# Fitting a nanobody to a KEOPS complex subunit

The site on this target, a KEOPS complex subunit from TACK group archaea, poses a mixed chemical problem. Its helices and strands set hydrophobic side chains beside acidic and basic ones, so a binder must cover oily surface while accommodating charges that are costly to take out of water. All structures and binding effects here are computed estimates that only experiments could confirm.

Target sequence: MITANIKISTPNKATSKSLVASVQPDNLNMKGLKVKGQALDHSASFSLEFGGKIETFIFTLDDLLRCLQAAKETLEKVSN

Starting nanobody: QVQLVETGGGLVQAGGSLRLSCATSGFTISSYFNGWYRQAPGKERELVASIMRLDVKVYADSVKGRFTISRDNAKNTISLEMNSLKPDDTAVYYCNIRSYERRSDTNWGQGTQVTVSS

Here is the predicted structure of the unmutated complex.
Amino acid sequence: MITANIKISTPNKATSKSLVASVQPDNLNMKGLKVKGQALDHSASFSLEFGGKIETFIFTLDDLLRCLQAAKETLEKVSN
Amino acid sequence: QVQLVETGGGLVQAGGSLRLSCATSGFTISSYFNGWYRQAPGKERELVASIMRLDVKVYADSVKGRFTISRDNAKNTISLEMNSLKPDDTAVYYCNIRSYERRSDTNWGQGTQVTVSS
Repeated sequence: MITANIKISTPNKATSKSLVASVQPDNLNMKGLKVKGQALDHSASFSLEFGGKIETFIFTLDDLLRCLQAAKETLEKVSN
Repeated sequence: QVQLVETGGGLVQAGGSLRLSCATSGFTISSYFNGWYRQAPGKERELVASIMRLDVKVYADSVKGRFTISRDNAKNTISLEMNSLKPDDTAVYYCNIRSYERRSDTNWGQGTQVTVSS
């Protein structure tokens, strides 16, 4: 079992909530990645569990991180 | 071609600390998977610690709480702070930089020996 914790800096809780909402937990769980998100005042926090091989986890996690990065950039662009 | 040079290995007593450093010649290491692997005699190479997009860090369960990976983009350096070392941590430690898009596009250093005595 592979576990990880992710903390992404955000300017406010509204942005944190939007980032957590952008994650599709059922879709990721079908790929073997369990995700729990929590919106904090200045960060979005994610707890991850993965039962597969580390190489598969790295690529699966990168796909999630790519989506989160794009969502964060979009949200920051709108607030400016 | 990316070049990677590991330093900081050595002999240390159990409970001790070491800091490994990986000097790279790439300018955009933040766009790649950056990792530390280790290989003990007779065993397969295993991931120890990594830095991914958004500065996300992933650790093997066996080193969580004891090892810290960091990256200095200005110096193109990836570091591994190793605390509370155990004899089971004895291995050759390798720096790794890998493309997310082309899984076969991976670069390894020559390795640095870490030996932890009881």

Residues are numbered sequentially along each chain, without an antibody numbering scheme. Each candidate is made from the template, meaning the best design so far.

## 1. M52L

Q: Claim: M52L binds better than the starting template. Agree or disagree?

A: Agree, it is predicted to bind better. In the binder's CDR2, Met52 lies against target Ile58, Leu61, Asp62 and Leu65. Leucine keeps the hydrophobic partners and leaves Asp62, suggesting that a branched, less flexible side chain suits this patch. Elsewhere, binder Phe33 reaches target Asp62, binder Arg98 meets target Phe59, and binder Arg103 hydrogen-bonds to the Phe59 backbone. This candidate becomes the template.

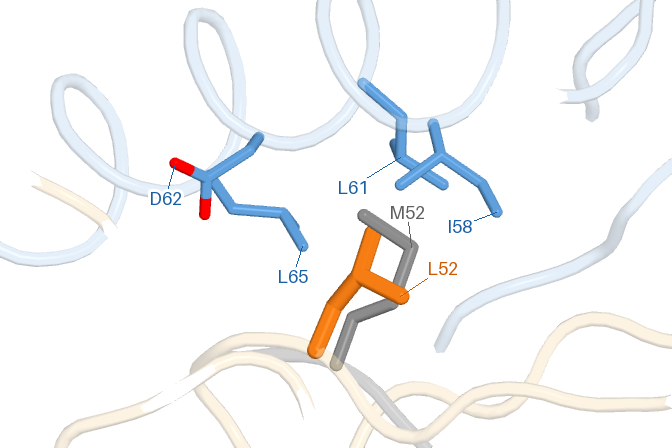
M52L beside target Ile58, Leu61, Asp62 and Leu65, with the old side chain gray, the new one orange and target residues blue. Throughout, dashed lines are the polar contacts of just the one model drawn; some don't hold up in repeat predictions, and the text doesn't count them.

## 2. L52R/R103F

Q: Should L52R/R103F be considered a gain-of-binding candidate?

A: No, predicted binding falls sharply. Binder Leu52 sits among hydrophobic side chains, while Arg103 in CDR3 forms salt bridges with target Asp62 and Asp63. The edits plausibly bury a charge and remove a useful one, but no reliable complex emerges to show either effect.

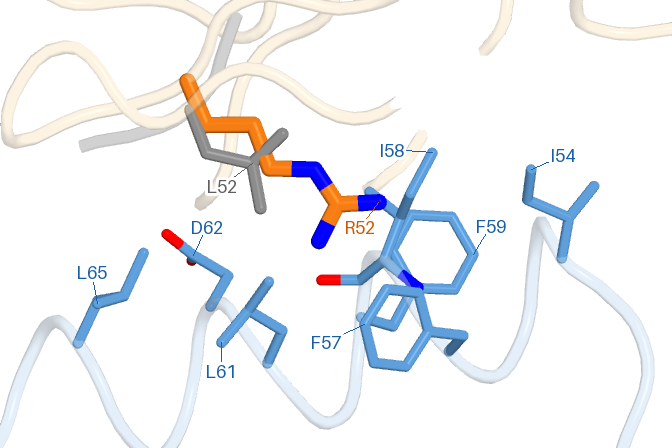
L52R laid onto the earlier design's pose, near target Ile58, Leu61, Asp62 and Leu65.

## 3. R53Y/L54H/R103Q

Q: Does R53Y/L54H/R103Q weaken or strengthen the binder's grip?

A: It greatly weakens the modelled grip. Binder Arg53 and Arg103 both pair with target Asp62, and neutral replacements cannot keep those salt bridges. Histidine also adds polarity where binder Leu54 meets target Ile8 and Gln69. The candidate's placement is uncertain, and no single edit can be blamed.

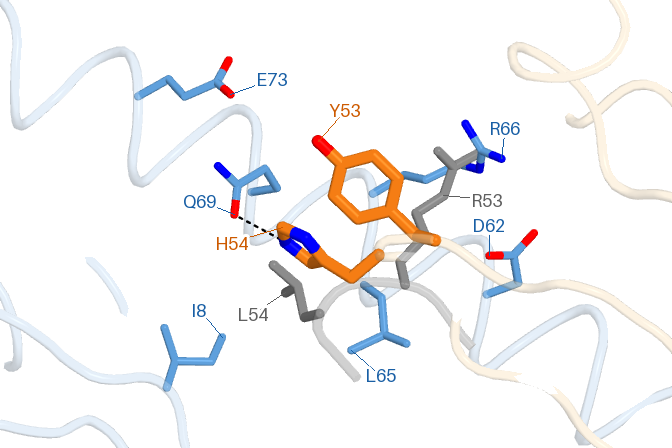
R53Y/L54H with target Ile8, Asp62, Leu65, Arg66 and Gln69.

## 4. F33L/L52E/R53K

Q: Does F33L/L52E/R53K lose affinity for the target?

A: Yes, a large loss is predicted. The edits shrink CDR1's Phe33, which covers target Ile58, Phe59 and Asp62, and reshape the positive group at binder position 53. Glutamate facing the hydrophobic partners of binder Leu52 is a likely liability, though it is not tested alone and the new contacts cannot be established.

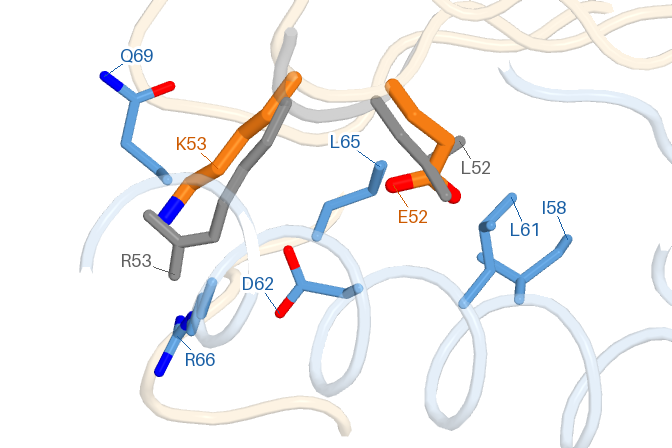
L52E/R53K with target Ile58, Leu61, Asp62, Leu65 and Arg66.

## 5. S99D

Q: How does S99D bind compared with the template?

A: It is expected to bind more weakly. Neither serine nor aspartate at this CDR3 position touches the target steadily. Yet binder Phe33 loses target Asp62, and binder Arg103 loses its Asp62 salt bridge and its hydrogen bond to the target's Phe59 backbone. The added negative charge may disturb the loop indirectly.

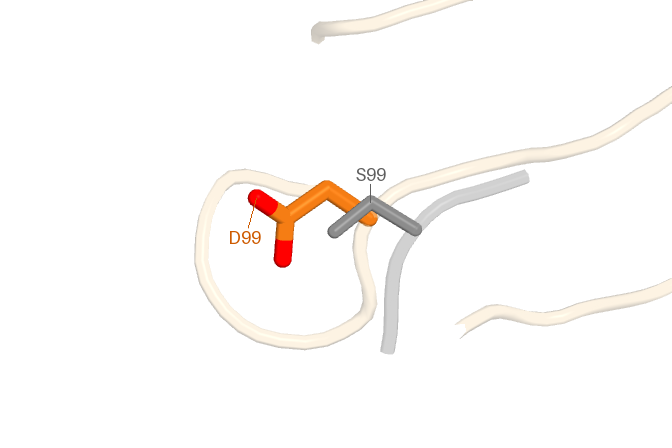
S99D, with no target residue close enough to be drawn.

## 6. F33W/R53N/Y100L

Q: What is the call on F33W/R53N/Y100L: keep, cut or indifferent?

A: Cut; computed binding is far worse. Binder Trp33 holds none of phenylalanine's contacts steadily. Binder Asn53 hydrogen-bonds with target Asp62 and Gln69 but forfeits the salt bridge, and binder position 100 shifts from target Asp62 to Arg66. Binder Arg98 gains a salt bridge to Asp62, while Arg103 loses its own, along with its backbone bond to target Phe59. The new contacts apparently fail to repay the losses.

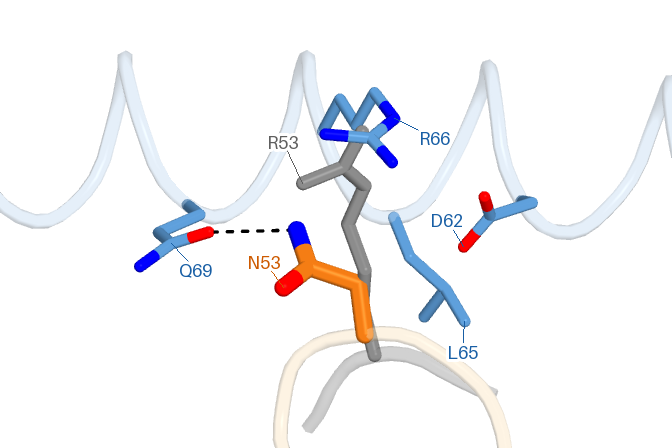
R53N with target Asp62, Leu65, Arg66 and Gln69.

## 7. V56T

Q: Claim: V56T binds better than the template. Agree or disagree?

A: Disagree; it is predicted to bind worse. In CDR2, Val56 spans target Ile6 on a strand and Leu65 on a helix. Threonine has a similar shape but swaps a methyl for a hydroxyl, and it retains only Leu65. The lost hydrophobic contact probably explains the decline in this template.

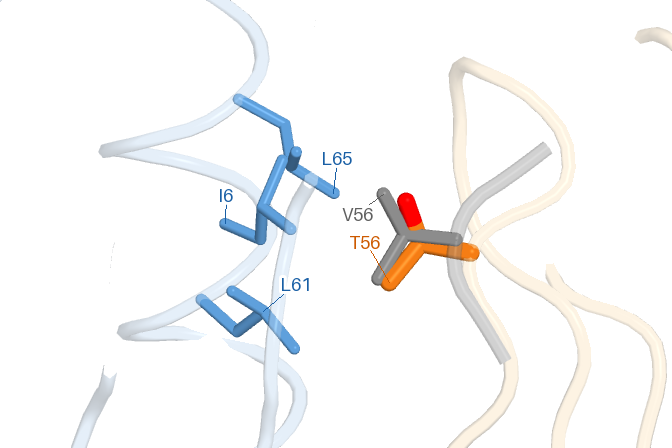
V56T with target Ile6, Leu61 and Leu65.

## 8. R53V/V56Y/R103W

Q: Does R53V/V56Y/R103W count as a gain of binding?

A: No, it shows a large computed loss. Both binder arginines that pair with target Asp62 are removed, and a bulky tyrosine replaces the compact valine beside target Ile6 and Leu65. Lost attraction and crowding are both plausible, but there is no dependable bound structure to distinguish them.

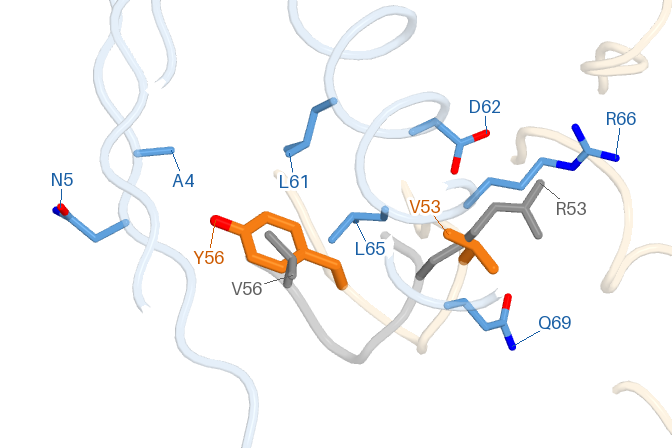
R53V/V56Y with target Ala4, Asn5, Leu61, Asp62 and Leu65.

## 9. L52R

Q: Would L52R alone weaken or strengthen the grip on the target?

A: It severely weakens the predicted grip, leaving no convincing binding arrangement. This isolates an edit from candidate 2 and shows that it is damaging even with binder Arg103 intact. A long, charged side chain seems poorly suited to leucine's place against target Ile58, Leu61 and Leu65.

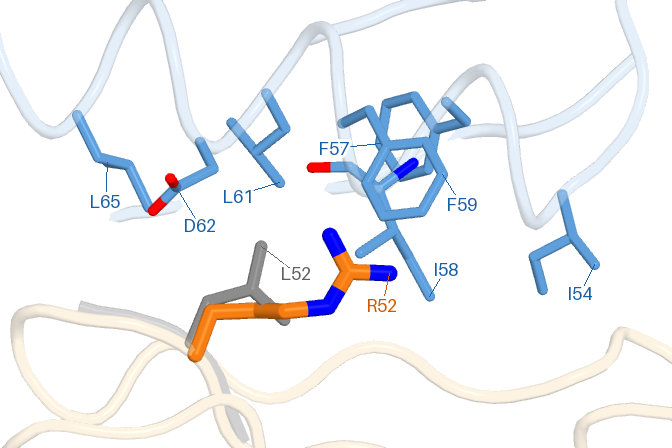
L52R overlaid on the earlier design's pose, among target Ile54, Phe57, Ile58, Leu61 and Leu65.

## 10. R98S

Q: Does R98S cost the binder affinity?

A: Yes, modelled affinity drops. Arg98 in CDR3 rests on target Phe59, whereas the short serine finds no lasting partner. Binder Phe33 and Arg103 also lose the same contacts as with S99D, suggesting that this stretch of CDR3 helps position its neighbours.

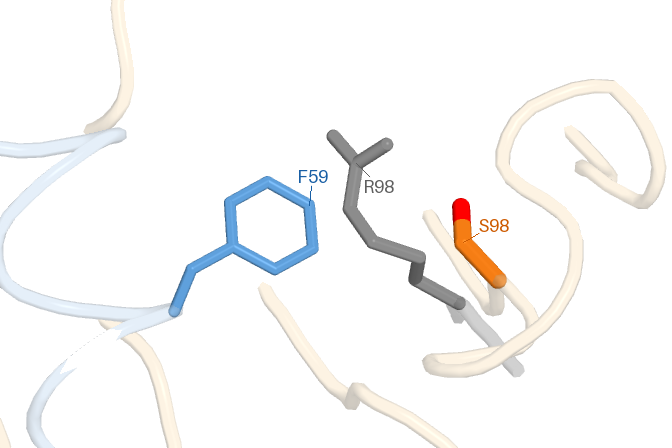
R98S with target Phe59.

## 11. L52T/R103M

Q: How does the binding of L52T/R103M compare with the template's?

A: It is predicted to be much weaker. Threonine offers less hydrocarbon to the target patch under binder Leu52, and methionine cannot reproduce arginine's salt bridges to target Asp62 and Asp63. Either could matter, as the candidate cannot be placed with any certainty.

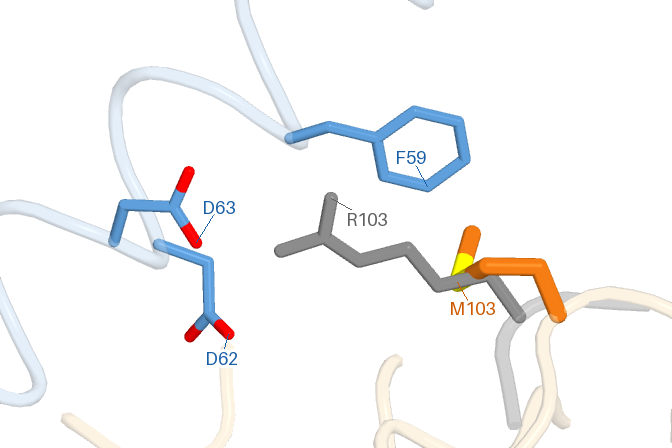
R103M laid onto the earlier design's pose, with target Phe59, Asp62 and Asp63.

## 12. F33N/S50V/R53D

Q: Keep, cut or indifferent: which fits F33N/S50V/R53D?

A: Cut; expected binding worsens greatly. Binder Val50 meets target Ile58 more fully than serine does, but binder Asn33 only grazes target Asp62. Binder Asp53 keeps just target Leu65, replacing a partner for Asp62 with a charge that may repel it. Binder Leu52, Leu54 and Tyr100 also lose target Ile58, Gln69 and Asp62, respectively.

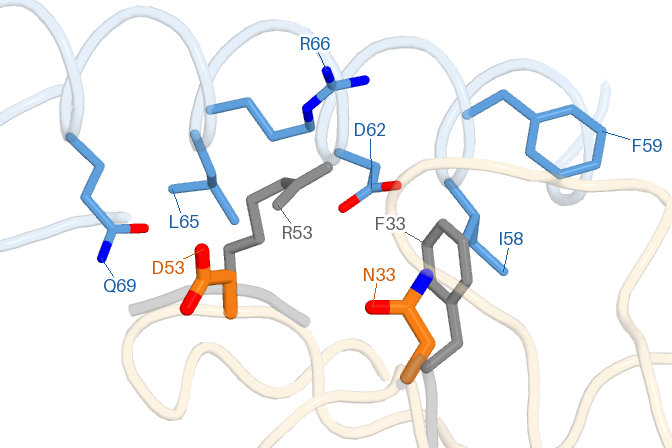
F33N/R53D with target Ile58, Phe59, Asp62, Leu65 and Arg66.

## 13. L52S

Q: Claim: L52S is a better binder than the template. Agree or disagree?

A: Disagree; computed binding is far worse, with no well-defined complex. Small, polar serine probably cannot cover target Ile58, Leu61 and Leu65 as leucine does. Taken with L52R, this suggests that the position needs hydrophobic bulk, and that being uncharged is not enough.

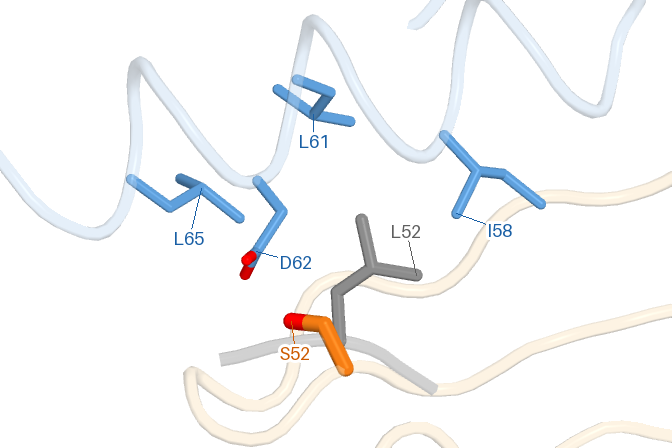
L52S with target Ile58, Leu61, Asp62 and Leu65.

## 14. F33I/L54F/V56T

Q: Should F33I/L54F/V56T be considered a gain-of-binding candidate?

A: Yes, it gains predicted binding. Binder Phe54 keeps leucine's contacts with target Ile8 and Gln69 and adds Leu65. Binder Thr56 meets target Ile6 and Leu61, while binder Ile33 merely brushes target Asp62. In the framework, Leu47 gains contact and a backbone hydrogen bond with target Glu55, and Ala60 reaches target Ile54. Binder Leu52 loses target Ile58, and binder Arg53 loses its packing against Asp62.

Wider coverage by the Phe54 ring may help, but no edit can take sole credit. V56T is unfavorable alone, so here it is either outweighed or better accommodated. All three edits enter the template.

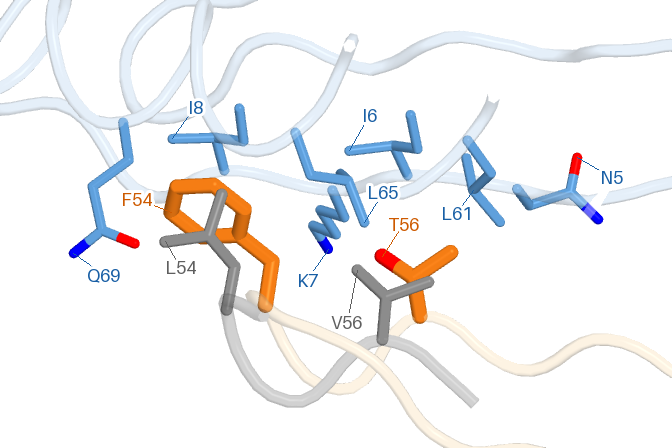
L54F/V56T with target Ile6, Ile8, Leu61, Leu65 and Gln69.

## 15. K57W

Q: Does K57W loosen or tighten the binder's hold?

A: It loosens the modelled hold drastically. Lys57 in CDR2 only skims target Thr3 and Ala4, and the tryptophan candidate has no trustworthy placement. Such light contacts do not explain so large a loss, though a bulky ring might distort the loop.

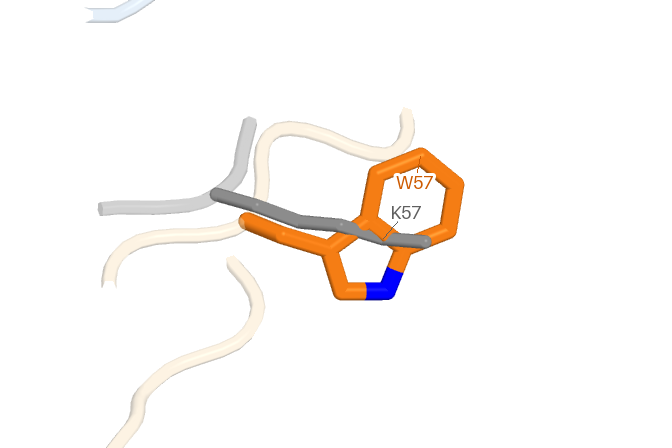
K57W, with no target residue near enough to be drawn.

## 16. Y100R/D105I

Q: Does Y100R/D105I lose affinity for the target?

A: No, it is predicted to gain affinity. In CDR3, Tyr100 lies against target Asp62 and has a backbone hydrogen bond with Arg66, whereas Arg100 rests on target Phe59. Binder position 105 has no steady target partner before or after. Binder Ile33 now settles against target Ile58, Phe59 and Asp62, although binder Ala60 leaves target Ile54 and binder Arg103 lets go of Phe59.

Both edits make CDR3 more positive, which may suit the acidic target helix, but their contributions cannot be separated. Both are carried forward.

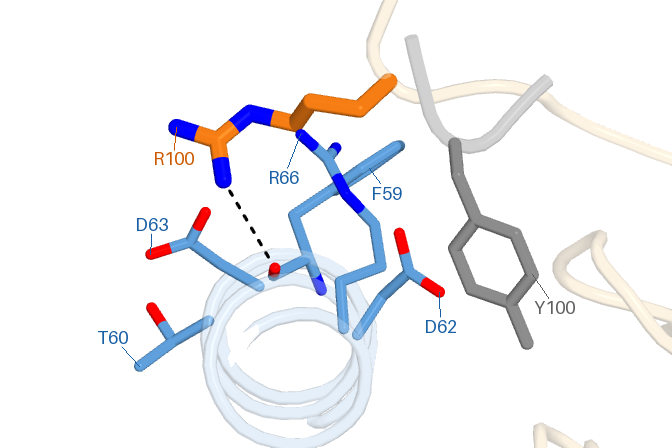
Y100R with the old binder laid onto the new pose, near target Phe59, Asp62, Asp63 and Arg66.

## What this target wants from a binder

The best design is candidate 16, carrying F33I/M52L/L54F/V56T/Y100R/D105I. It is predicted to bind far better than the starting nanobody, with a confidently modelled interface.

Final sequence: QVQLVETGGGLVQAGGSLRLSCATSGFTISSYINGWYRQAPGKERELVASILRFDTKVYADSVKGRFTISRDNAKNTISLEMNSLKPDDTAVYYCNIRSRERRSITNWGQGTQVTVSS

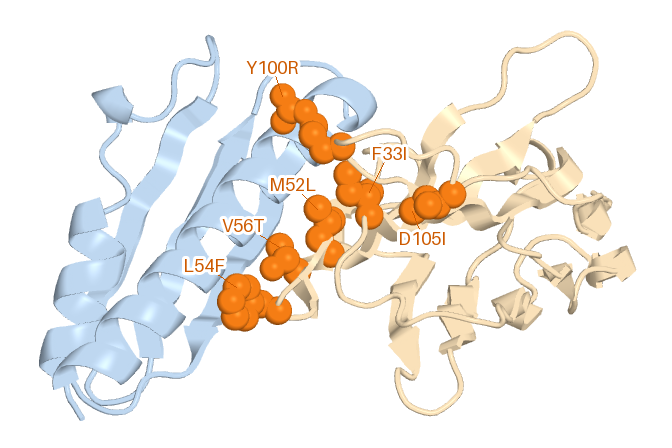
The whole final complex, with the target pale blue, the binder pale orange and side chains that differ from the start as orange spheres.

The predictions favor a hydrophobic CDR2 core over target Leu61 and Leu65. Leucine at binder position 52 has the clearest support. Binder Phe54, reaching target Ile8, and a compact Thr56 are favored in combination with Ile33, which ends up covering target Ile58, Phe59 and Asp62. Binder Leu47 and Val58 extend the hydrophobic contact to target Ile54.

Around that core, the predictions favor positive side chains. Binder Arg53 pairs with target Asp62 and hydrogen-bonds to Gln69, despite nearby target Arg66. Every candidate replacing it fares far worse, though always alongside other edits. In CDR3, arginine is preferred to serine at 98, and Arg100, introduced with Ile105, covers target Phe59. Framework Asp61 and Lys64 add hydrogen bonds to the target's Met1 backbone and Thr3, respectively.

The predictions argue against charged or small polar residues at binder position 52, aspartate at 99, tryptophan at 57, and threonine at 56 on its own. They also call for care at positions that make little direct contact, since edits there can still lower computed binding.